# Mutating a minibinder against a bacterial aldolase

Our target is bifunctional 2-keto-4-hydroxyglutarate aldolase/2-keto-3-deoxy-6-phosphogluconate aldolase, from Bacillales.

Target sequence: MKKWQAIQKVEENKIVAVVRGETKEEAEMIAVGAQKGGIDLLEITFTVPHADKLIEELSERYGSEAVVGAGTVLEPTTARLAILAGASFIVSPHFSLDIAKICNLYQVPYMPGCYTTTEIIEALQAGSDIIKVFPGNMASPSFIKTMNGPVPQAQLMPSGGVSQHNIKEWIQNGAAAVSAGSSLYFDDEESVRQAAAGLVEALNN

Starting minibinder: SRLPSLDSMTPEERKELVRRRRERQRRFREQLMELLREANGGEIDEAAMKAMFDAQDKLDDAAFAAVLRANGYTEEELAAMGA

Computed backbone of the complex, before any changes:
Amino acid sequence: MKKWQAIQKVEENKIVAVVRGETKEEAEMIAVGAQKGGIDLLEITFTVPHADKLIEELSERYGSEAVVGAGTVLEPTTARLAILAGASFIVSPHFSLDIAKICNLYQVPYMPGCYTTTEIIEALQAGSDIIKVFPGNMASPSFIKTMNGPVPQAQLMPSGGVSQHNIKEWIQNGAAAVSAGSSLYFDDEESVRQAAAGLVEALNN
Amino acid sequence: SRLPSLDSMTPEERKELVRRRRERQRRFREQLMELLREANGGEIDEAAMKAMFDAQDKLDDAAFAAVLRANGYTEEELAAMGA
């Protein structure tokens, strides 16, 4: 998927499913359930066993119907591995210029975790189009609005505690997208689908 | 509508699901801490990271409970499973 197509899908669909699992099969079930529920942005974390193979399989499965990316990417070599496997975006909990350079070279969106104005400015200067708010525990919807005061061009994506009760408030305060994780982690695909569909419905209604 | 897997569970099975979910959160935290130590040559503020993860876990627990409420589970059912 081309870089601008991936970014446009983030902006349009606004919900990224953060996929974890104790096994590749559990992570696959969560990813598939989330997509069936209408979440077309799937971040496969590198804590998943064989995450590179899962990224490859899901990228082939969905083609243009979903954007499959990699999360918990801490080093440039991991970023290159994820891109080689077919990742259409890269997420890290921190900003790394070396990761940004790899992502820019291969024309893959880099969504670094940032919290301070300095980190956000550095990420923008390195060409990051969407910036994850990390750590997410200290952020509130008003934090997005406050941070966009001095840096209105920053496209911020909060994580942690996102639910159907607050998702609209995040967007109304200027969030470009939101990340949803553990609220999706059920033991069966249909329960994951229903939880994902609930978030999508809350966003759109 | 209610979630198929939970709706078919006994109260004890629901408690076990919540316990396993929290154990998965704890194991994920441990995996991420290990990766961060390796990436930073062992130089991370462990106490600050623990505090951050504890706060994040509280937000994630609230979001999970919100999913249950939105799918028709009562406060009594949430309390009974430890959610």

Every structure and binding outcome here is a computer prediction, not a measurement.

## The binder's N-terminus and helix 2

We begin with p.Leu3His and p.Leu35Phe, which yield a binder predicted to grip the target far less firmly than the starting design. Leu3, in the binder's opening loop, rests against target Phe186, Ser191 and Gln194, while Leu35 in helix 2 meets target Leu74. The variant cannot be placed reliably on the target. Perhaps histidine is too polar or phenylalanine too bulky, but we cannot separate the two. We keep the starting design.

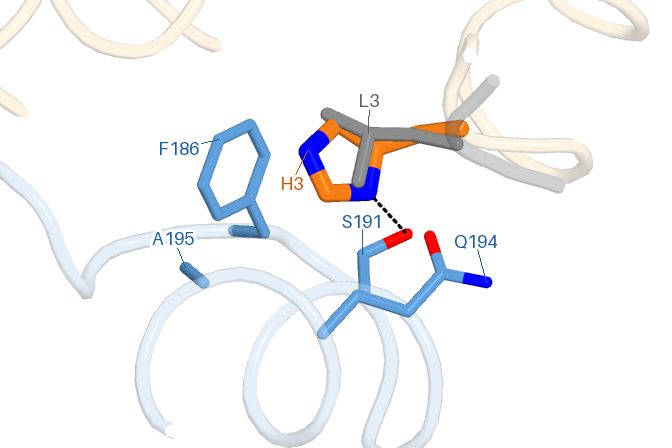
Here is p.Leu3His, with the old side chain in gray, the new one in orange, and target Phe186, Ser191, Gln194 and Ala195 in blue. The close-ups each come from a single predicted structure, whose polar contacts are dashed; the description keeps to bonds found in a majority of the models.

With p.Arg24Lys and p.Phe64Val, the binder is expected to hold the target more firmly. In helix 2, Arg24 touches target Glu22 and forms salt bridges with Glu26 and Asp187. Lysine keeps the positive charge but only the Glu26 bridge. In helix 3, position 64 trades target Phe186 for Ser182. Binder Arg2 and Leu68 also lose interactions, so the contacts do not explain the gain. Both mutations go into the best design so far.

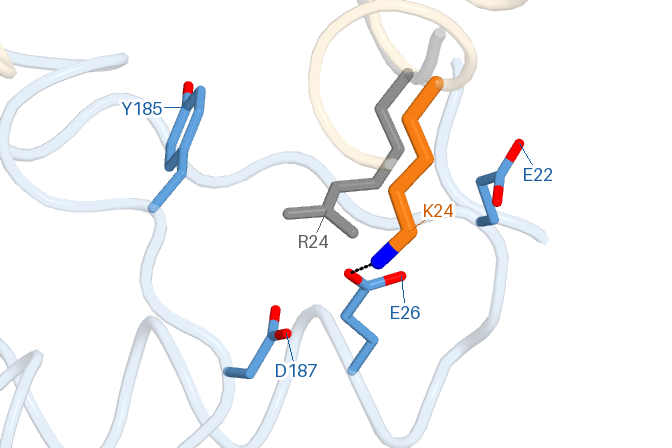
We see p.Arg24Lys beside target Glu22, Glu26, Tyr185 and Asp187.

Here's the takeaway for p.Lys24Asn with p.Leu36Ala: predicted binding deteriorates sharply. No reliable binding arrangement emerges. Neutral asparagine cannot replace the salt bridge to target Glu26, and alanine offers less nonpolar surface than leucine to target Leu74. Either loss could matter, and we keep neither mutation.

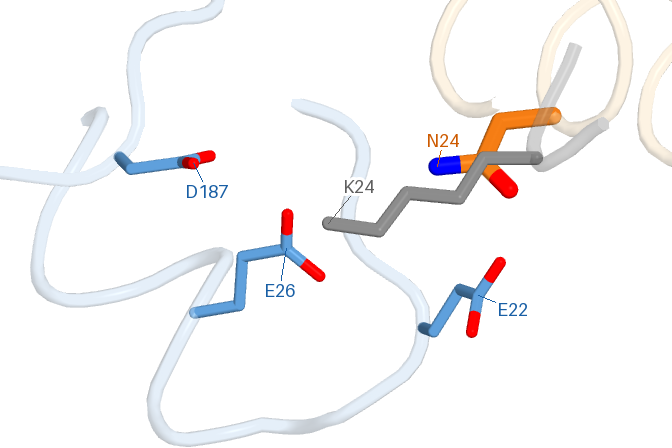
This is p.Lys24Asn with target Glu22, Glu26 and Asp187.

According to the structural model, p.Lys24Phe greatly decreases binding to the target. Again the binder's placement is uncertain, but now a single mutation is responsible. An aromatic ring replaces the charge that pairs with target Glu26, which suggests that this acidic patch prefers a flexible, positive partner. Lys24 stays.

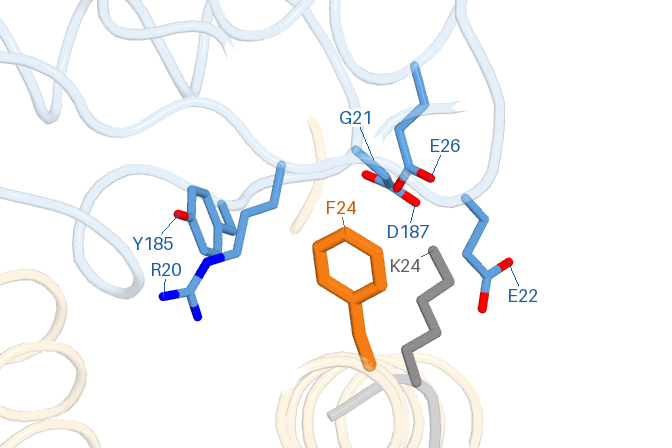
Around p.Lys24Phe are target residues including Glu22, Glu26, Tyr185 and Asp187.

The binder bearing p.Ser5Thr and p.Arg21Met falls far behind the best design so far in predicted binding. Ser5, in helix 1, hydrogen-bonds to target Asp188, while Arg21, in helix 2, only grazes target Ser182 and Tyr185. Threonine's extra methyl might disturb that bond, or the lost charge might matter, but we have no trustworthy complex to check. We drop both.

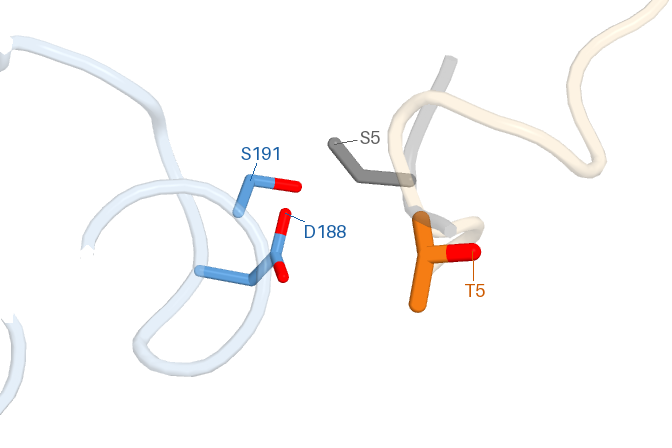
The p.Ser5Thr variant is laid onto the earlier design's pose, beside target Asp188 and Ser191.

The variant with p.Gln25His and p.Leu36Val is expected to bind less avidly than the best design so far. Both sit in helix 2. Gln25 has no stable partner, and histidine adds a hydrogen bond to target Arg20. Meanwhile, the shorter valine nearly loses Leu36's contact with target Leu74. The hydrophobic loss may outweigh the new bond, though neither mutation is tested alone. Neither is kept.

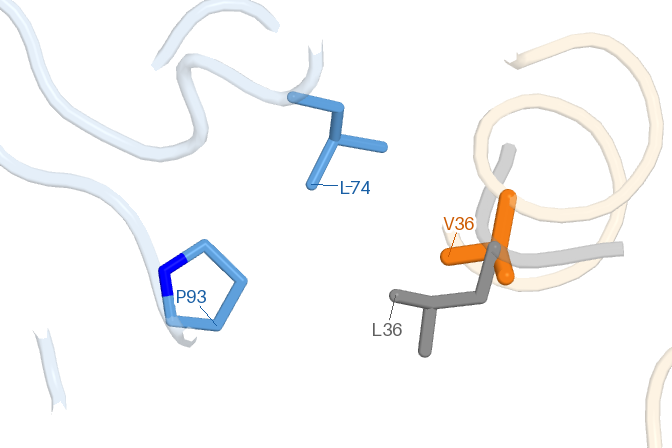
Here p.Leu36Val appears with target Leu74 and Pro93.

## Helix 3 and its neighbors

Together, p.Leu35Met and p.Val67Gln yield a binder predicted to grip more firmly than the best design so far. In helix 2, Leu35 by now only brushes target Thr47 and Leu74, whereas flexible methionine settles against both. In helix 3, Val67 lies against target Ser183, Phe186 and Ala195. Glutamine retains Ser183 and Ala195 and reaches target Gln164 with a hydrogen bond. Binder Leu68 also regains target Phe186. Closer packing, the new bond or both could help, and we carry both mutations forward.

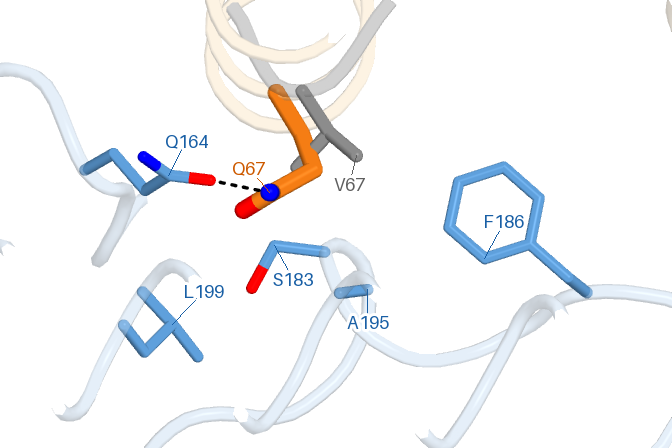
We see p.Val67Gln among target Gln164, Ser183, Phe186, Ala195 and Leu199.

With p.Val64Tyr, the modelled binder holds the target more firmly. Valine touches target Ser182, while tyrosine reaches target Phe186, plausibly a good match between aromatic rings. Binder Gln67 also gains a hydrogen bond to the backbone of target Ser183. These gains apparently outweigh the losses: binder Arg20's salt bridge to target Asp187, Gln67's packing against target Ala195, and Leu68's against target Phe186. Tyr64 joins the best design so far.

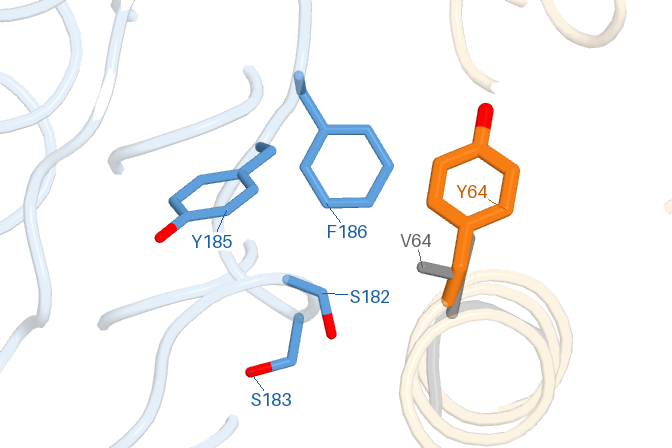
This is p.Val64Tyr beside target Ser182, Ser183, Tyr185 and Phe186.

## Along helix 2

The takeaway for p.Leu17Phe is that predicted binding holds steady. Leucine just skims target Asp187, while the larger ring lies against both Phe186 and Asp187. Among other gains, binder Arg20 recovers its salt bridge, but binder Asp60 and Gln67 lose hydrogen bonds to target Ser182 and Ser183, respectively. The changes may cancel, and we keep Leu17.

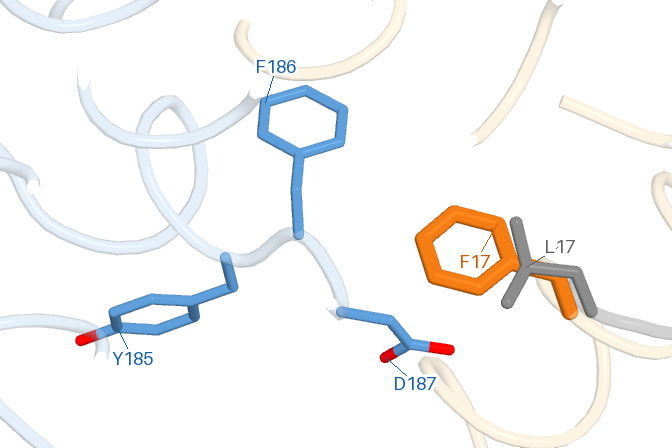
Here is p.Leu17Phe with target Tyr185, Phe186 and Asp187.

According to the model, p.Leu17Ala with p.Arg21Phe decreases binding. Alanine, like leucine, hardly reaches target Asp187. Phenylalanine sits more closely against target Ser182 and Tyr185 than arginine does, and binder Arg20 and Lys24 gain salt bridges to target Asp187. These contacts do not account for the decline. We leave the pair behind.

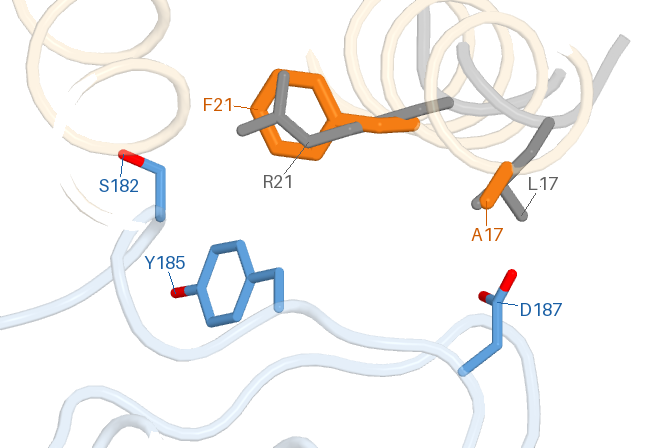
We see p.Arg21Phe and p.Leu17Ala with target Ser182, Tyr185 and Asp187.

The binder bearing p.Lys24Asn and p.Arg29Leu is predicted to underperform the best design so far by a wide margin. Leucine removes a positive charge near target Arg20, which ought to ease repulsion, but finds no lasting contact. Asparagine still touches target Glu22 but loses the bridge to Glu26, and binder Gln67 loses hydrogen bonds to the target backbone. Given the other variants at position 24, the missing bridge is our likeliest suspect. Neither mutation stays.

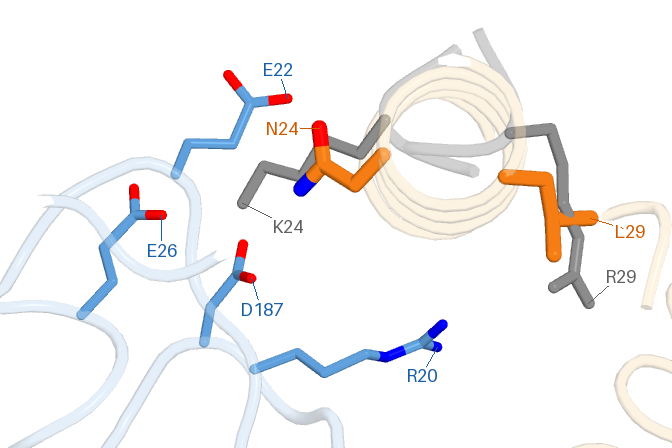
Here p.Lys24Asn and p.Arg29Leu appear with target Arg20, Glu22, Glu26 and Asp187.

The p.Arg21Phe mutant is expected to bind about as avidly as the best design so far. We again get closer contact with target Ser182 and Tyr185 and the extra bridges to Asp187, without benefit, so Arg21 stays. This points to p.Leu17Ala as the cost in the earlier pair, at least alongside Phe21. Perhaps a large side chain at 17 supports the binder's own fold.

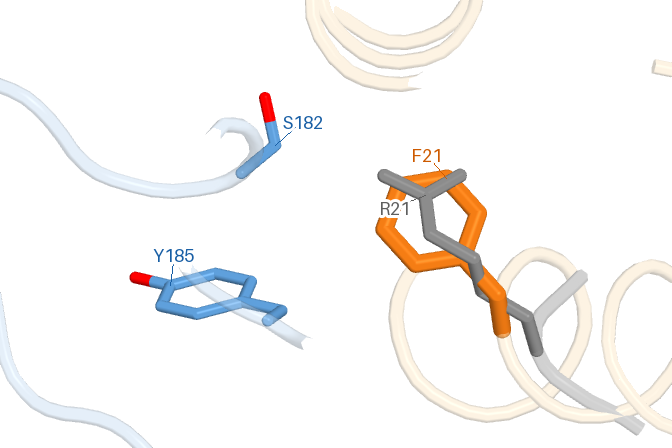
This is p.Arg21Phe beside target Ser182 and Tyr185.

## Across the helices and out to the chain ends

Combining p.Asp61Glu and p.Glu76Ala yields a binder predicted to grip about as firmly as the best design so far. These positions, in helices 3 and 4, have no consistent target contact before or after, which probably explains the indifference. Binder Gln67 slips from target Phe186 without evident cost. We adopt neither.

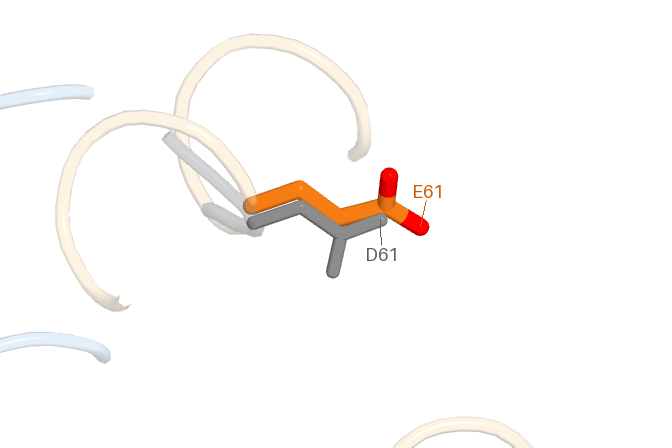
Here is p.Asp61Glu, with no target residue close enough to draw.

With p.Leu36Met and p.Ala83Leu, the binder's computed hold is about the same. Position 83, at the chain's end, engages the target in neither form. Methionine makes only glancing contact with target Leu74, so Leu36's snug fit there seems dispensable. Since the variants with alanine or valine fare worse, nonpolar bulk may matter more. The best design so far is unchanged.

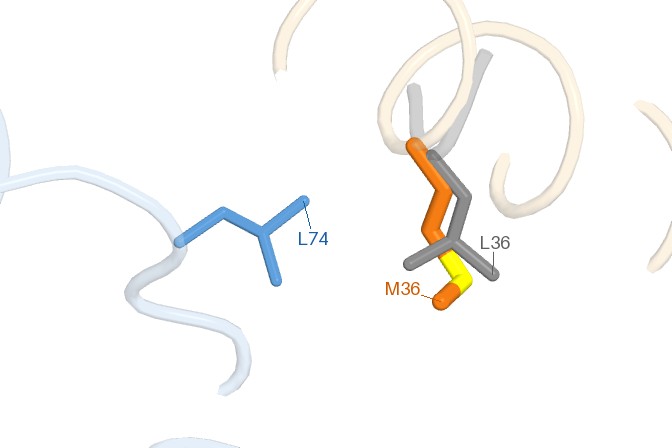
We see p.Leu36Met beside target Leu74.

Here's the takeaway for p.Leu59Ala with p.Gln67Val: modelled binding deteriorates. Leu59, in helix 3, covers target Gly136 and Gly160, while alanine merely grazes Gly161. Valine nestles against target Ser183, Phe186 and Ala195, but cannot reproduce glutamine's hydrogen bonds to the Gln164 side chain and the backbones of Gln164, Ser183 and Ala195. Either loss could outweigh the contacts gained elsewhere. We retain Leu59 and Gln67.

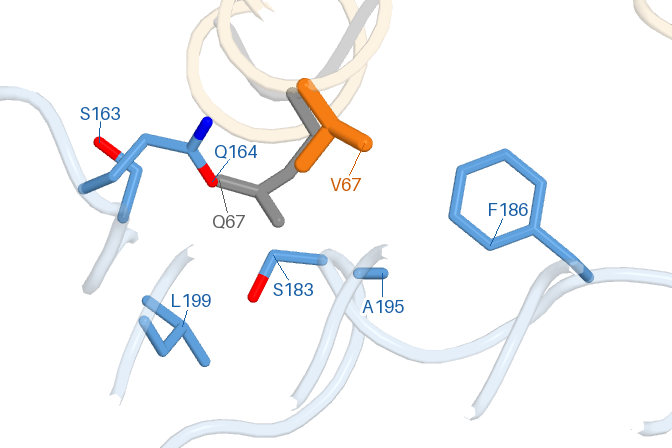
This is p.Gln67Val among target residues including Gln164, Ser183, Phe186 and Ala195.

In the structural model, p.Ser1Ala with p.Tyr64Arg decreases binding. Binder position 1 scarcely meets target Gln194 either way. Arginine gives up tyrosine's contact with target Phe186 and only brushes Ser182, while binder Gln67 loses its bonds to the backbones of target Gln164 and Ser183. Position 64 is therefore the likelier cause, though it is not isolated. We keep neither.

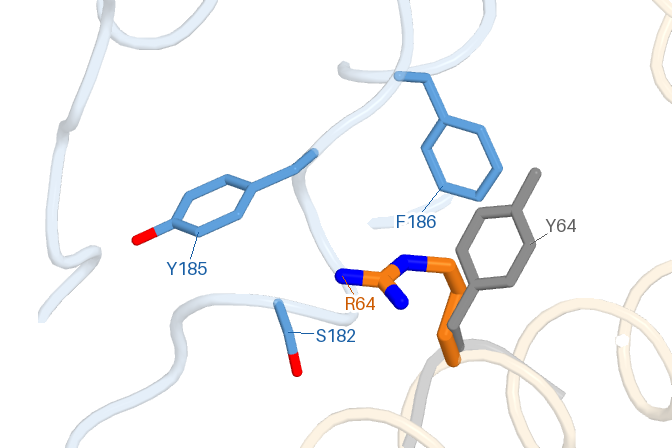
Here p.Tyr64Arg appears with target Ser182, Tyr185 and Phe186.

## The whole interface

The best design overall carries p.Arg24Lys, p.Leu35Met, p.Phe64Tyr and p.Val67Gln. It is predicted to bind far better than the start, with a confidently modelled interface.

Final sequence: SRLPSLDSMTPEERKELVRRRREKQRRFREQLMEMLREANGGEIDEAAMKAMFDAQDKLDDAAYAAQLRANGYTEEELAAMGA

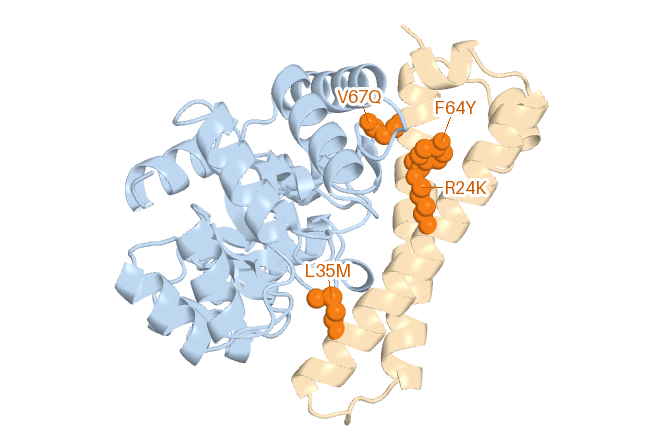
The final complex shows the target in pale blue and the binder in pale orange, with the side chains that differ from the start as orange spheres.

So what does this target want? On binder helix 2, the predictions favor a positive side chain at 24, facing target Glu26, and sizeable nonpolar ones at 35 and 36, near target Leu74. On helix 3, they favor tyrosine at 64 against target Phe186, glutamine at 67 for hydrogen bonding, and leucine at 59 over the target's glycines. Of these positions, only 24 and 64 are tested by single mutations. Binder Leu3 and Ser5 supply nonpolar contact and hydrogen bonds at the N-terminus, while Arg27, Phe28 and Asp60 also contact the target but are never varied.

The predictions argue against removing the charge at 24 and, more tentatively, against shrinking 17, 36 or 59 or putting arginine at 64. They give little reason to add aromatic rings at 17 or 21, where extra contact leaves predicted binding about where it is.